# Minibinder mutations against a PadR-family domain

The target was the transcription regulator PadR N-terminal domain-containing protein from Acidobacteriota.

Target sequence: MLGEFEYVLMTVAAGLGESAYGAAIREEIEKVAGRSCSIGALYTTIERLEKKGLLKTWMGEATAQRGGRAKRMVRMTPKGMRAAKEFYEAMMRVSRNASWATGKPERAS

Starting binder: ESRFKRLGKIHAKIFERWLKRQGKEEILEEIKKAGGKVSAEQFKELAKKVDDPEIFEFLLSQSLSAFKNQ

A model of the two together, with the target as the first chain:
């Protein structure tokens, strides 16, 4: 089961697409969550998610305009997307159980 | 419950910003007018207009509850 921060990180990375690299992900998380995001916590979490097979990372092309530094790119894997969907569905189920004794799922139309 | 509402707002903002980056704010308005009820036909038509239909499905499906409770 994903943690909340892991879920947000993976979802942000998906939304950034080909622009998903560490600094961009951090900035987007801060924008959407309204709180600061430690660079150390970010990379530790990315590494953990990659070890679980939920993210892939690679070094992007370096450019002379940036002093030759490559960016660490991030992409959610198909396994990662399934895990993110499972996290959301579990949160939906917990929310329904708190509101209902039976926990019957309702189909979204 | 509070955790679910906060997460839903975060997810919706990710989706909104994703559409804005593509210049597709009209799609966002159409989804809001539908009150979060996006039919299969409406989904197919909207998906033709975005850069990545798979990401669109992912982000939209997890944002719908936020739009229903506006």
């Amino acid at each position: 089961m994903l943690g909340e921060f892991e879920y947000v990180l993976m979802t942000v990375a998906a939304g950034l697409g080909e622009s998903a690299y560490g600094a961009a992900i951090r900035e987007e998380i801060e924008k959407v969550a309204g709180r600061s995001c430690s660079i150390g916590a970010l990379y530790t979490t990315i590494e953990r998610l990659e070890k679980k097979g939920l993210l892939k990372t690679w070094m992007g092309e370096a450019t002379a305009q940036r002093g030759g530094r490559a960016k660490r790119m991030v992409r959610m894997t198909p396994k990662g997307m399934r895990a993110a969907k499972e996290f959301y569905e579990a949160m939906m189920r917990v929310s329904r159980n708190a509101s209902w004794a039976t926990g019957k799922p309702e189909r979204a139309s | 419950e509070s955790r679910f509402k906060r997460l839903g707002k975060i997810h919706a903002k990710i989706f909104e910003r994703w559409l804005k980056r593509q210049g597709k704010e009209e799609i966002l308005e159409e989804i809001k007018k539908a009150g979060g009820k996006v039919s299969a036909e409406q989904f197919k038509e909207l998906a033709k207009k975005v850069d990545d239909p798979e990401i669109f499905e992912f982000l939209l499906s997890q944002s719908l509850s936020a739009f229903k409770n506006q």

All structures and binding effects described here came from computational models of the complex, and none was measured.

## 1. K13F

K13F was predicted to be harmful. In the binder's first helix, K13 lay against target V32, and phenylalanine kept that contact without finding another partner. Binder H11 picked up target Y88 but lost T11, while binder I10 and I14 lost target A33 and V32, respectively. An aromatic ring can look like a natural match for valine, but here its bulk may have displaced neighbors that already covered the patch. The starting design remained the running best.

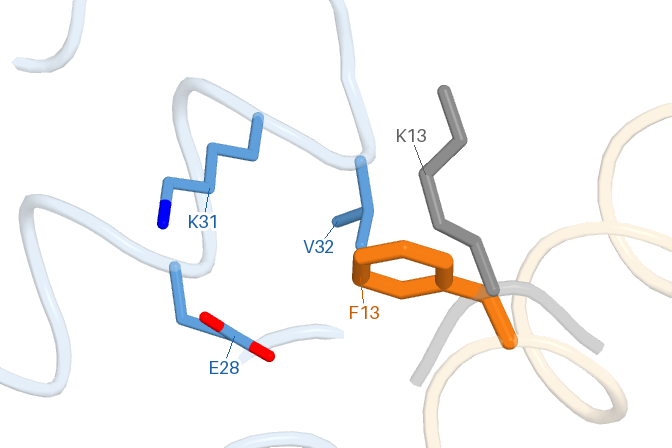
K13F beside target E28, K31 and V32, with the old side chain in gray, the new one in orange and target residues in blue. Each close-up shows one of several predicted models, with close polar atoms joined by dashes; the text follows the consensus of the predictions, so the two can differ.

## 2. K37L

Predicted affinity hardly moved with K37L. Neither side chain at this binder loop position made a lasting contact with the target. Binder H11 again lost target T11, which suggested that this loss alone did not explain the first candidate's result. The mutation was not kept.

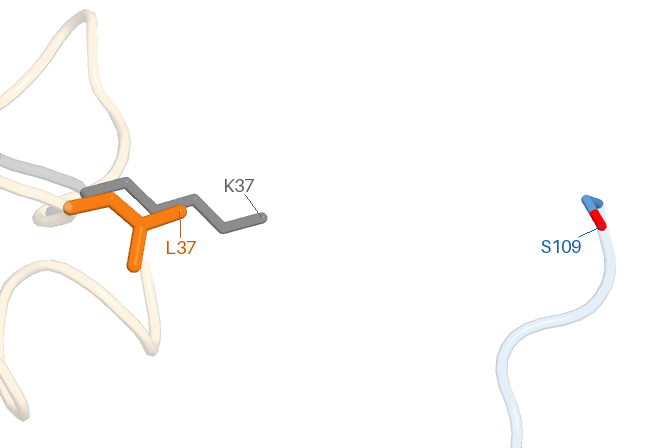
K37L, shown with target S109.

## 3. R17Q/E54L

The pair R17Q/E54L was expected to hurt. Binder R17, in helix 1, had formed a salt bridge with target E28 and rested against both E28 and the like-charged K31. The shorter, neutral glutamine only grazed E28. In helix 4, binder E54 had touched target M81, whereas leucine held no contact despite being more hydrophobic. Either loss could have been responsible, and both mutations were dropped.

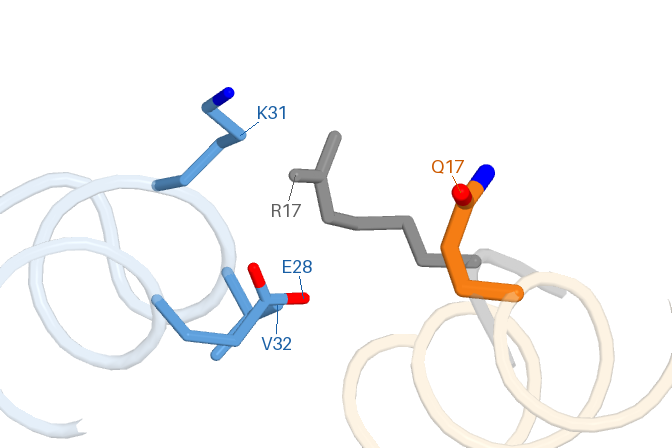
R17Q, shown with target E28, K31 and V32.

## 4. K32R

K32R was predicted to be harmless, with no real gain. This swap preserved the positive charge at a position in binder helix 2 where neither residue engaged the target. The contact between binder H11 and target T11 disappeared here too, at no evident cost. The starting design stayed in place.

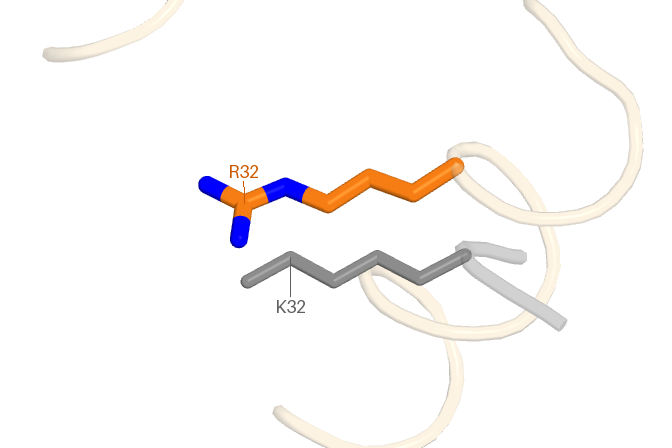
K32R, with no target residue near enough to be drawn.

## 5. Q62P

Predicted affinity rose with Q62P. In binder helix 4, Q62 had hydrogen-bonded to target Y7 and leaned on target Y88. Proline gave up the bond to Y7 but stayed against Y88, and a backbone hydrogen bond to that tyrosine appeared. Elsewhere, binder R3 lost target M91, and binder H11 lost its packing against target Y7 and T11.

Proline often disrupts helices, and these contacts did not fully explain the gain. One possibility was that its compact ring fitted well against the aromatic side chain of Y88. This candidate became the running best.

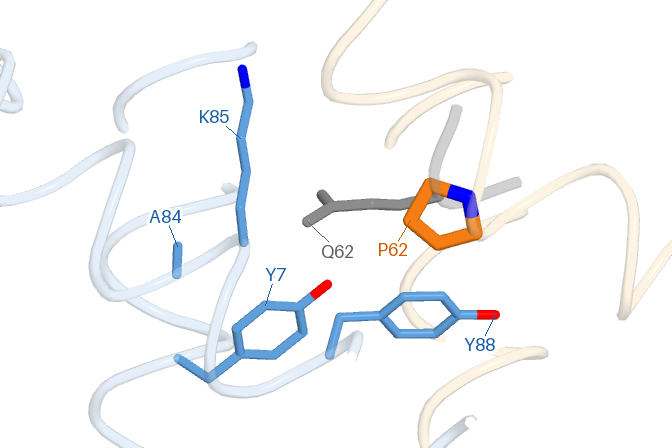
Q62P, shown with target Y7, A84, K85 and Y88.

## 6. F58L

Added to the Q62P design, F58L was predicted to be damaging. Binder F58 reached from helix 4 into a largely nonpolar pocket lined by target T11, A14, M76, M81, A84 and K85. Leucine retained only M81. Binder H11 regained its packing with target Y7 and T11, and the backbone of binder S61 formed a hydrogen bond with target Y88, but these did not compensate. Leucine was probably too small to span the pocket, so F58 stayed.

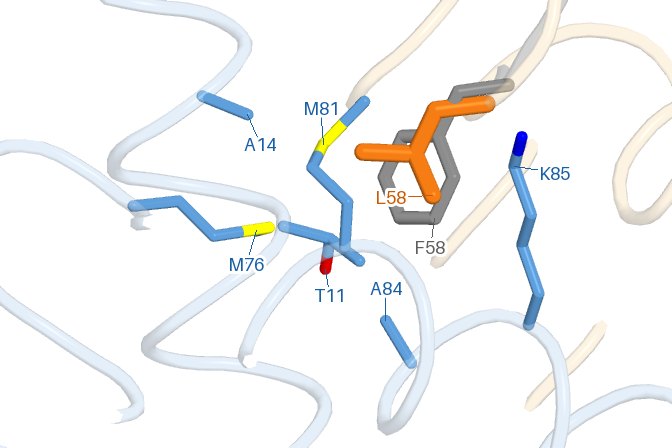
F58L, shown with target T11, A14, M76, M81, A84 and K85.

## 7. F58E

F58E was expected to hurt relative to the running best. Glutamate made only glancing contact with target M81, A84 and K85, and the return of binder H11's packing with target Y7 and T11 did not rescue it. Although a nearby lysine might seem to invite an acidic residue, no salt bridge with K85 appeared. The likely problem was the loss of a broad nonpolar surface, perhaps compounded by placing a charge in the pocket. The mutation was discarded.

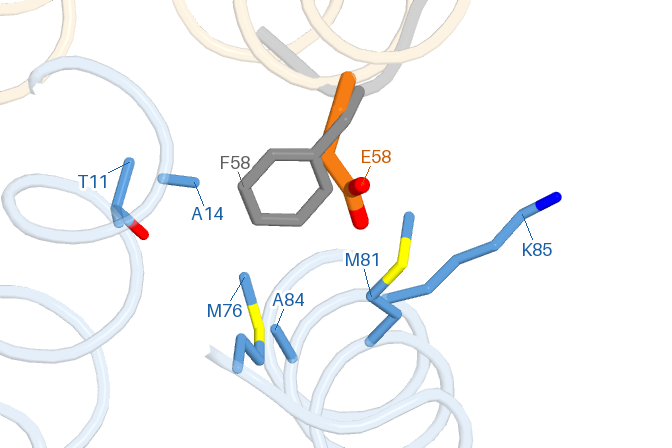
F58E, shown with target T11, A14, M76, M81, A84 and K85.

## 8. L7I/G8L

With L7I/G8L, predicted affinity rose sharply. Both positions lay in binder helix 1. In the running best, L7 touched target E4 and F87, and isoleucine kept these while adding target Y7. G8, with no side chain, had offered the target nothing, whereas leucine reached target Y88. Binder H11 also recovered target T11, and binder S65 formed a hydrogen bond with Y88, as it had in the starting design.

The gain plausibly came from fuller packing against the target's aromatic residues, and replacing glycine may also have steadied the helix. The two mutations arrived together, so neither could be credited alone. Both joined Q62P in the new running best.

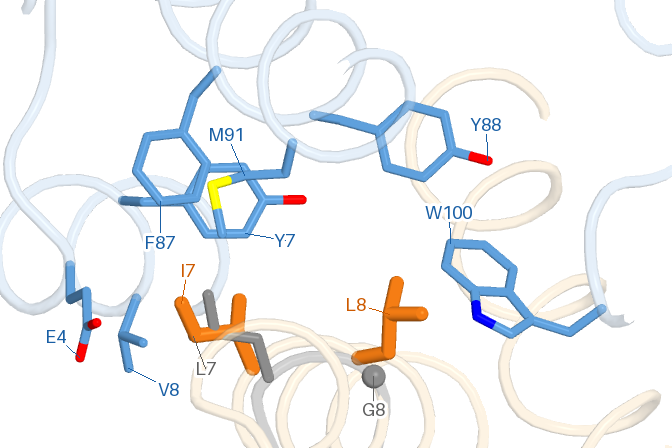
L7I/G8L, shown with target E4, Y7, V8, F87, Y88, M91 and W100.

## 9. I7N

I7N was predicted to be harmful. Asparagine at this binder position kept target E4 and picked up M91, but lost the rings of Y7 and F87. A small polar amide was presumably a poorer partner for those aromatics than a branched hydrocarbon. The result supported a hydrophobic residue here, without settling whether isoleucine was better than the original leucine. I7 was retained.

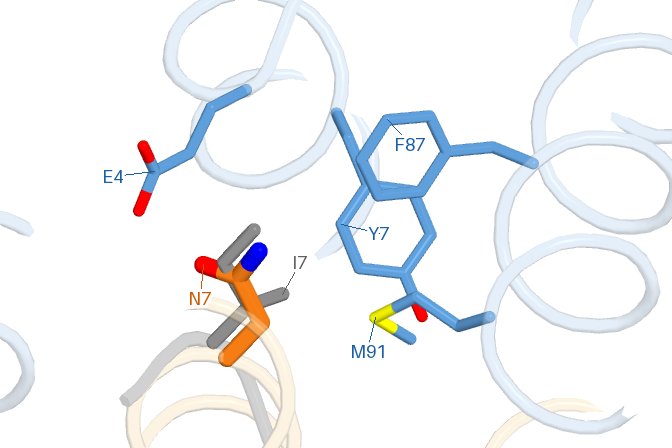
I7N, shown with target E4, Y7, F87 and M91.

## 10. F58L

Tried in the L7I/G8L/Q62P background, F58L made predicted affinity fall steeply. Leucine touched target M81 and K85 but no longer reached T11, A14, M76 or A84. The changes in binder helix 1 had evidently not made the phenylalanine dispensable. As before, an underfilled pocket was the simplest interpretation, and the running best was unchanged.

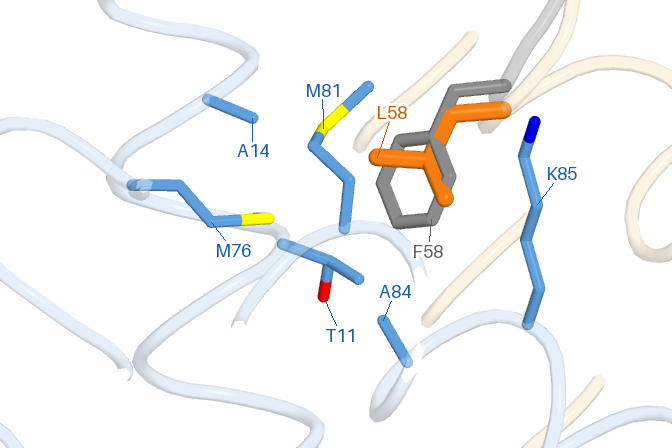
F58L in the L7I/G8L/Q62P background, shown with target T11, A14, M76, M81, A84 and K85.

## 11. S61P

S61P was predicted to be severely damaging. In binder helix 4, S61 had only brushed target Y88, and proline made no lasting contact. The larger changes appeared in helix 1: binder F4 traded target M92 and S95 for V94, binder L8 gained target M92, and binder H11 lost target T11.

Losing so light a contact at position 61 seemed too little to explain the result. A second proline directly before P62 may have distorted helix 4 and shifted how the whole binder sat. The mutation was rejected.

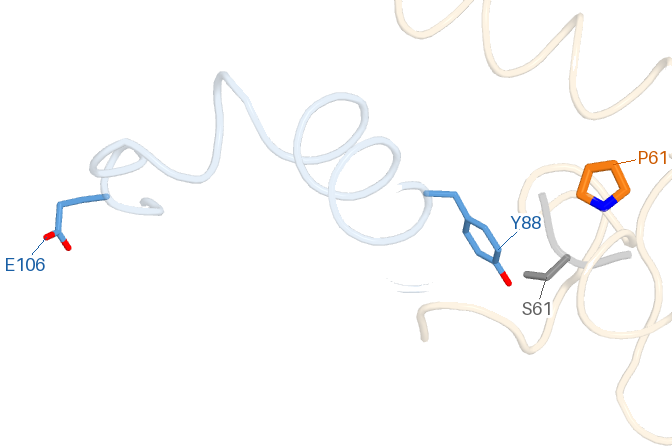
S61P, shown with target Y88 and E106.

## 12. K37N

K37N was predicted to be tolerated, leaving binding about where it was. In the running best, the binder's loop residue K37 just skimmed target K104, and asparagine lost that touch. Such a marginal encounter between two lysines apparently mattered little either way, and the mutation was not carried forward.

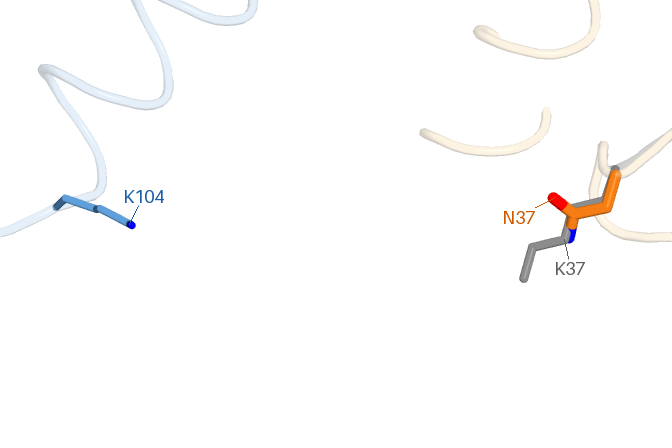
K37N, shown with target K104.

## 13. I14N/R17Q

Predicted affinity fell a long way with I14N/R17Q. Binder I14 had nestled among target T11, V12 and V32. Asparagine kept V12 and hydrogen-bonded to the backbone of T11, but lost V32. One turn along helix 1, glutamine at binder position 17 still touched target K31 but lost both the packing and the salt bridge with E28.

The new hydrogen bond apparently could not repay the loss of nonpolar packing and a charge pair. Both candidates containing R17Q had fared worse, but each carried another mutation, so its own share remained unknown. Neither change was kept.

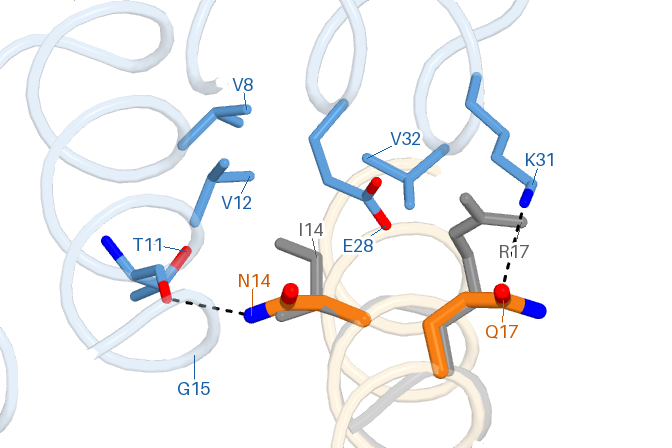
I14N/R17Q, shown with target V8, T11, V12, G15, E28, K31 and V32.

## 14. E26D/D51K

E26D/D51K was expected to make little difference. The first mutation shortened an acidic side chain in binder helix 2, and the second reversed a charge in a binder loop. Neither position engaged the target before or after, which probably explained why even a charge reversal passed unnoticed. The running best stood.

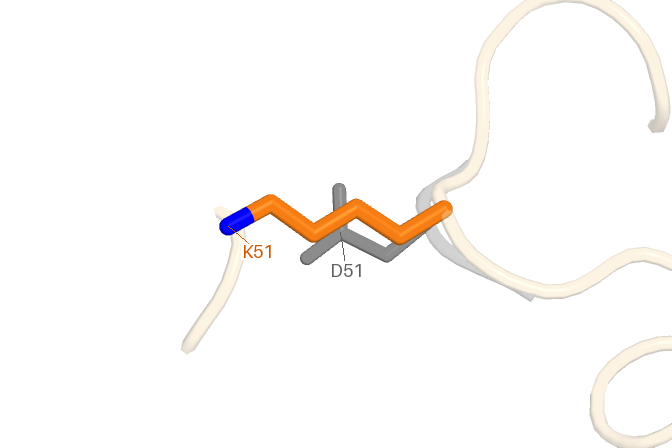
D51K, with no target residue near enough to be drawn.

## 15. F58N

F58N was expected to hurt badly. Of the pocket that phenylalanine had filled, asparagine managed only a faint touch on target M81. Its neighbors in helix 4 also let go, with binder E54 losing target M81 and binder I55 losing target A14. Even the salt bridge between binder R3 and target E4 disappeared. The spread of these losses suggested that the ring helped seat the binder as a whole, and F58 was retained.

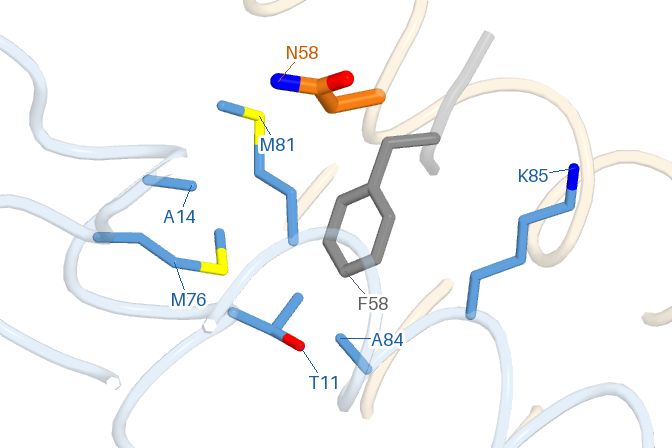
F58N, shown with target T11, A14, M76, M81, A84 and K85.

## 16. S39T

S39T was predicted to be harmless but no more helpful than serine. Threonine added a methyl group in a binder loop, where neither residue had a steady partner on the target. It was not adopted.

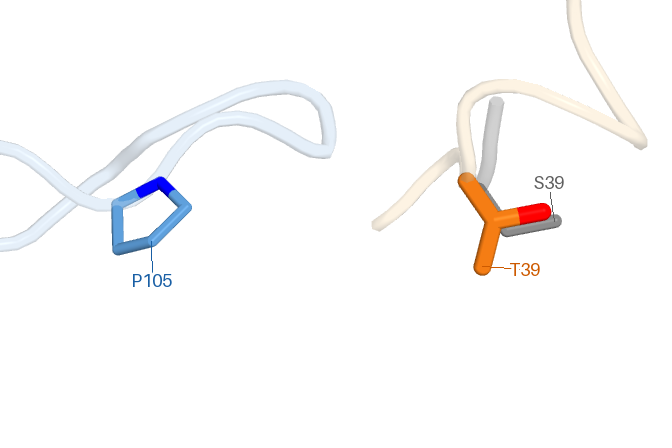
S39T, shown with target P105.

## 17. N69S

Predicted affinity stayed essentially level with N69S. This position lay at the far end of binder helix 4, and neither small polar side chain held on to the target. The running best kept its asparagine.

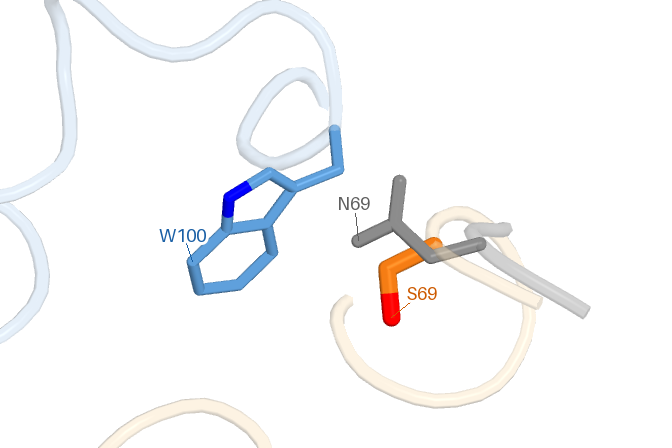
N69S, shown with target W100.

## 18. K37Y

K37Y was predicted to be tolerated, without an advantage. The binder lost its fleeting touch on target K104, and the tyrosine ring found no lasting contact in exchange. With leucine, asparagine and tyrosine all behaving much like lysine, this loop position appeared indifferent to side-chain chemistry. K37 stayed.

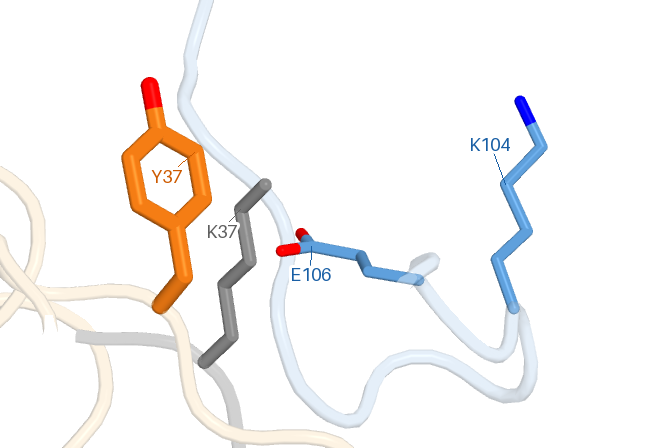
K37Y, shown with target K104 and E106.

## 19. V38D

V38D had no appreciable effect on predicted affinity. It replaced a nonpolar residue in a binder loop with a charged one, but neither made a steady contact with the target. The running best was left as it was.

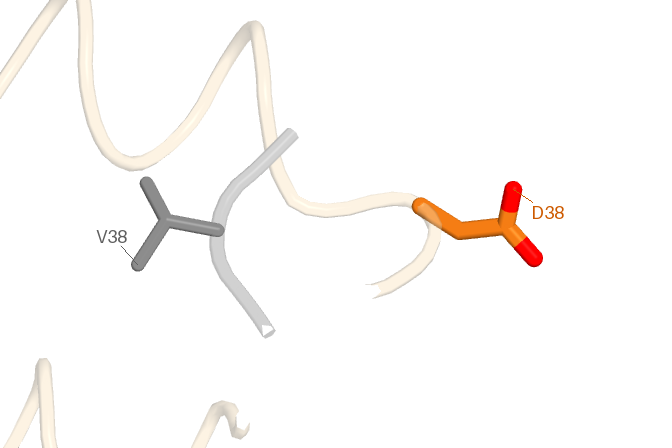
V38D, with the previous binder overlaid on the new pose and no target residue near enough to be drawn.

## The resulting design

The best design overall carried L7I/G8L/Q62P. Its predicted binding was far better than that of the starting design, and its interface was modelled with confidence.

Final binder: ESRFKRILKIHAKIFERWLKRQGKEEILEEIKKAGGKVSAEQFKELAKKVDDPEIFEFLLSPSLSAFKNQ

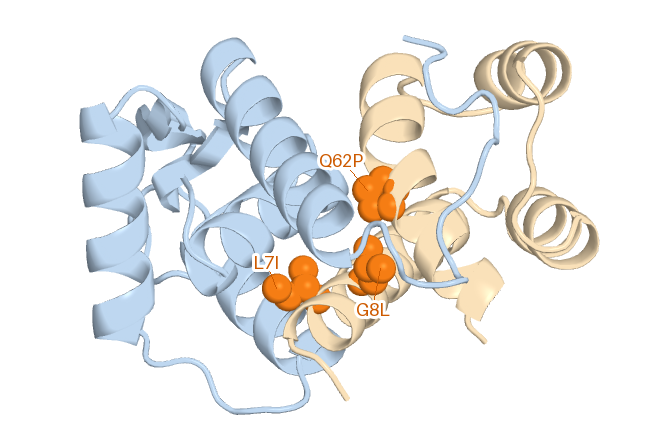
The final complex, with the target in pale blue, the binder in pale orange and the side chains that differ from the start as orange spheres.

## What the predictions favored for this target

Binder helices 1 and 4 carried the interface. The clearest preference was for a large aromatic side chain at binder position 58, filling the pocket formed by target T11, A14, M76, M81, A84 and K85. Leucine, glutamate and asparagine all lowered predicted affinity there, and no other aromatic was tried.

The predictions also favored nonpolar cover for target Y7, F87 and Y88. Binder I7 and L8 supplied it as a pair, while P62 lay against Y88 and binder S65 hydrogen-bonded to it. The backbone bond first seen with P62 was absent from the final model. Binder F4 extended this surface across target Y88, M91, M92 and S95, although it was never mutated.

Farther along helix 1, the favored design placed branched hydrophobic residues, I10 and I14, against the patch around target V8, V12 and V32. Arginines supplied salt bridges on either side, with binder R3 and R6 pairing with target E4, and binder R17 and R21 with target E28. Of these residues, only I14 and R17 were changed, and only in double mutants, so their individual importance was less certain.

The predictions argued against a smaller or polar residue at binder position 58, asparagine at 7, phenylalanine at 13, proline at 61 beside P62, and the combinations R17Q/E54L and I14N/R17Q. The substitutions tried at binder positions 26, 32, 37, 38, 39, 51 and 69, which had little or no contact with the target, left predicted binding about the same.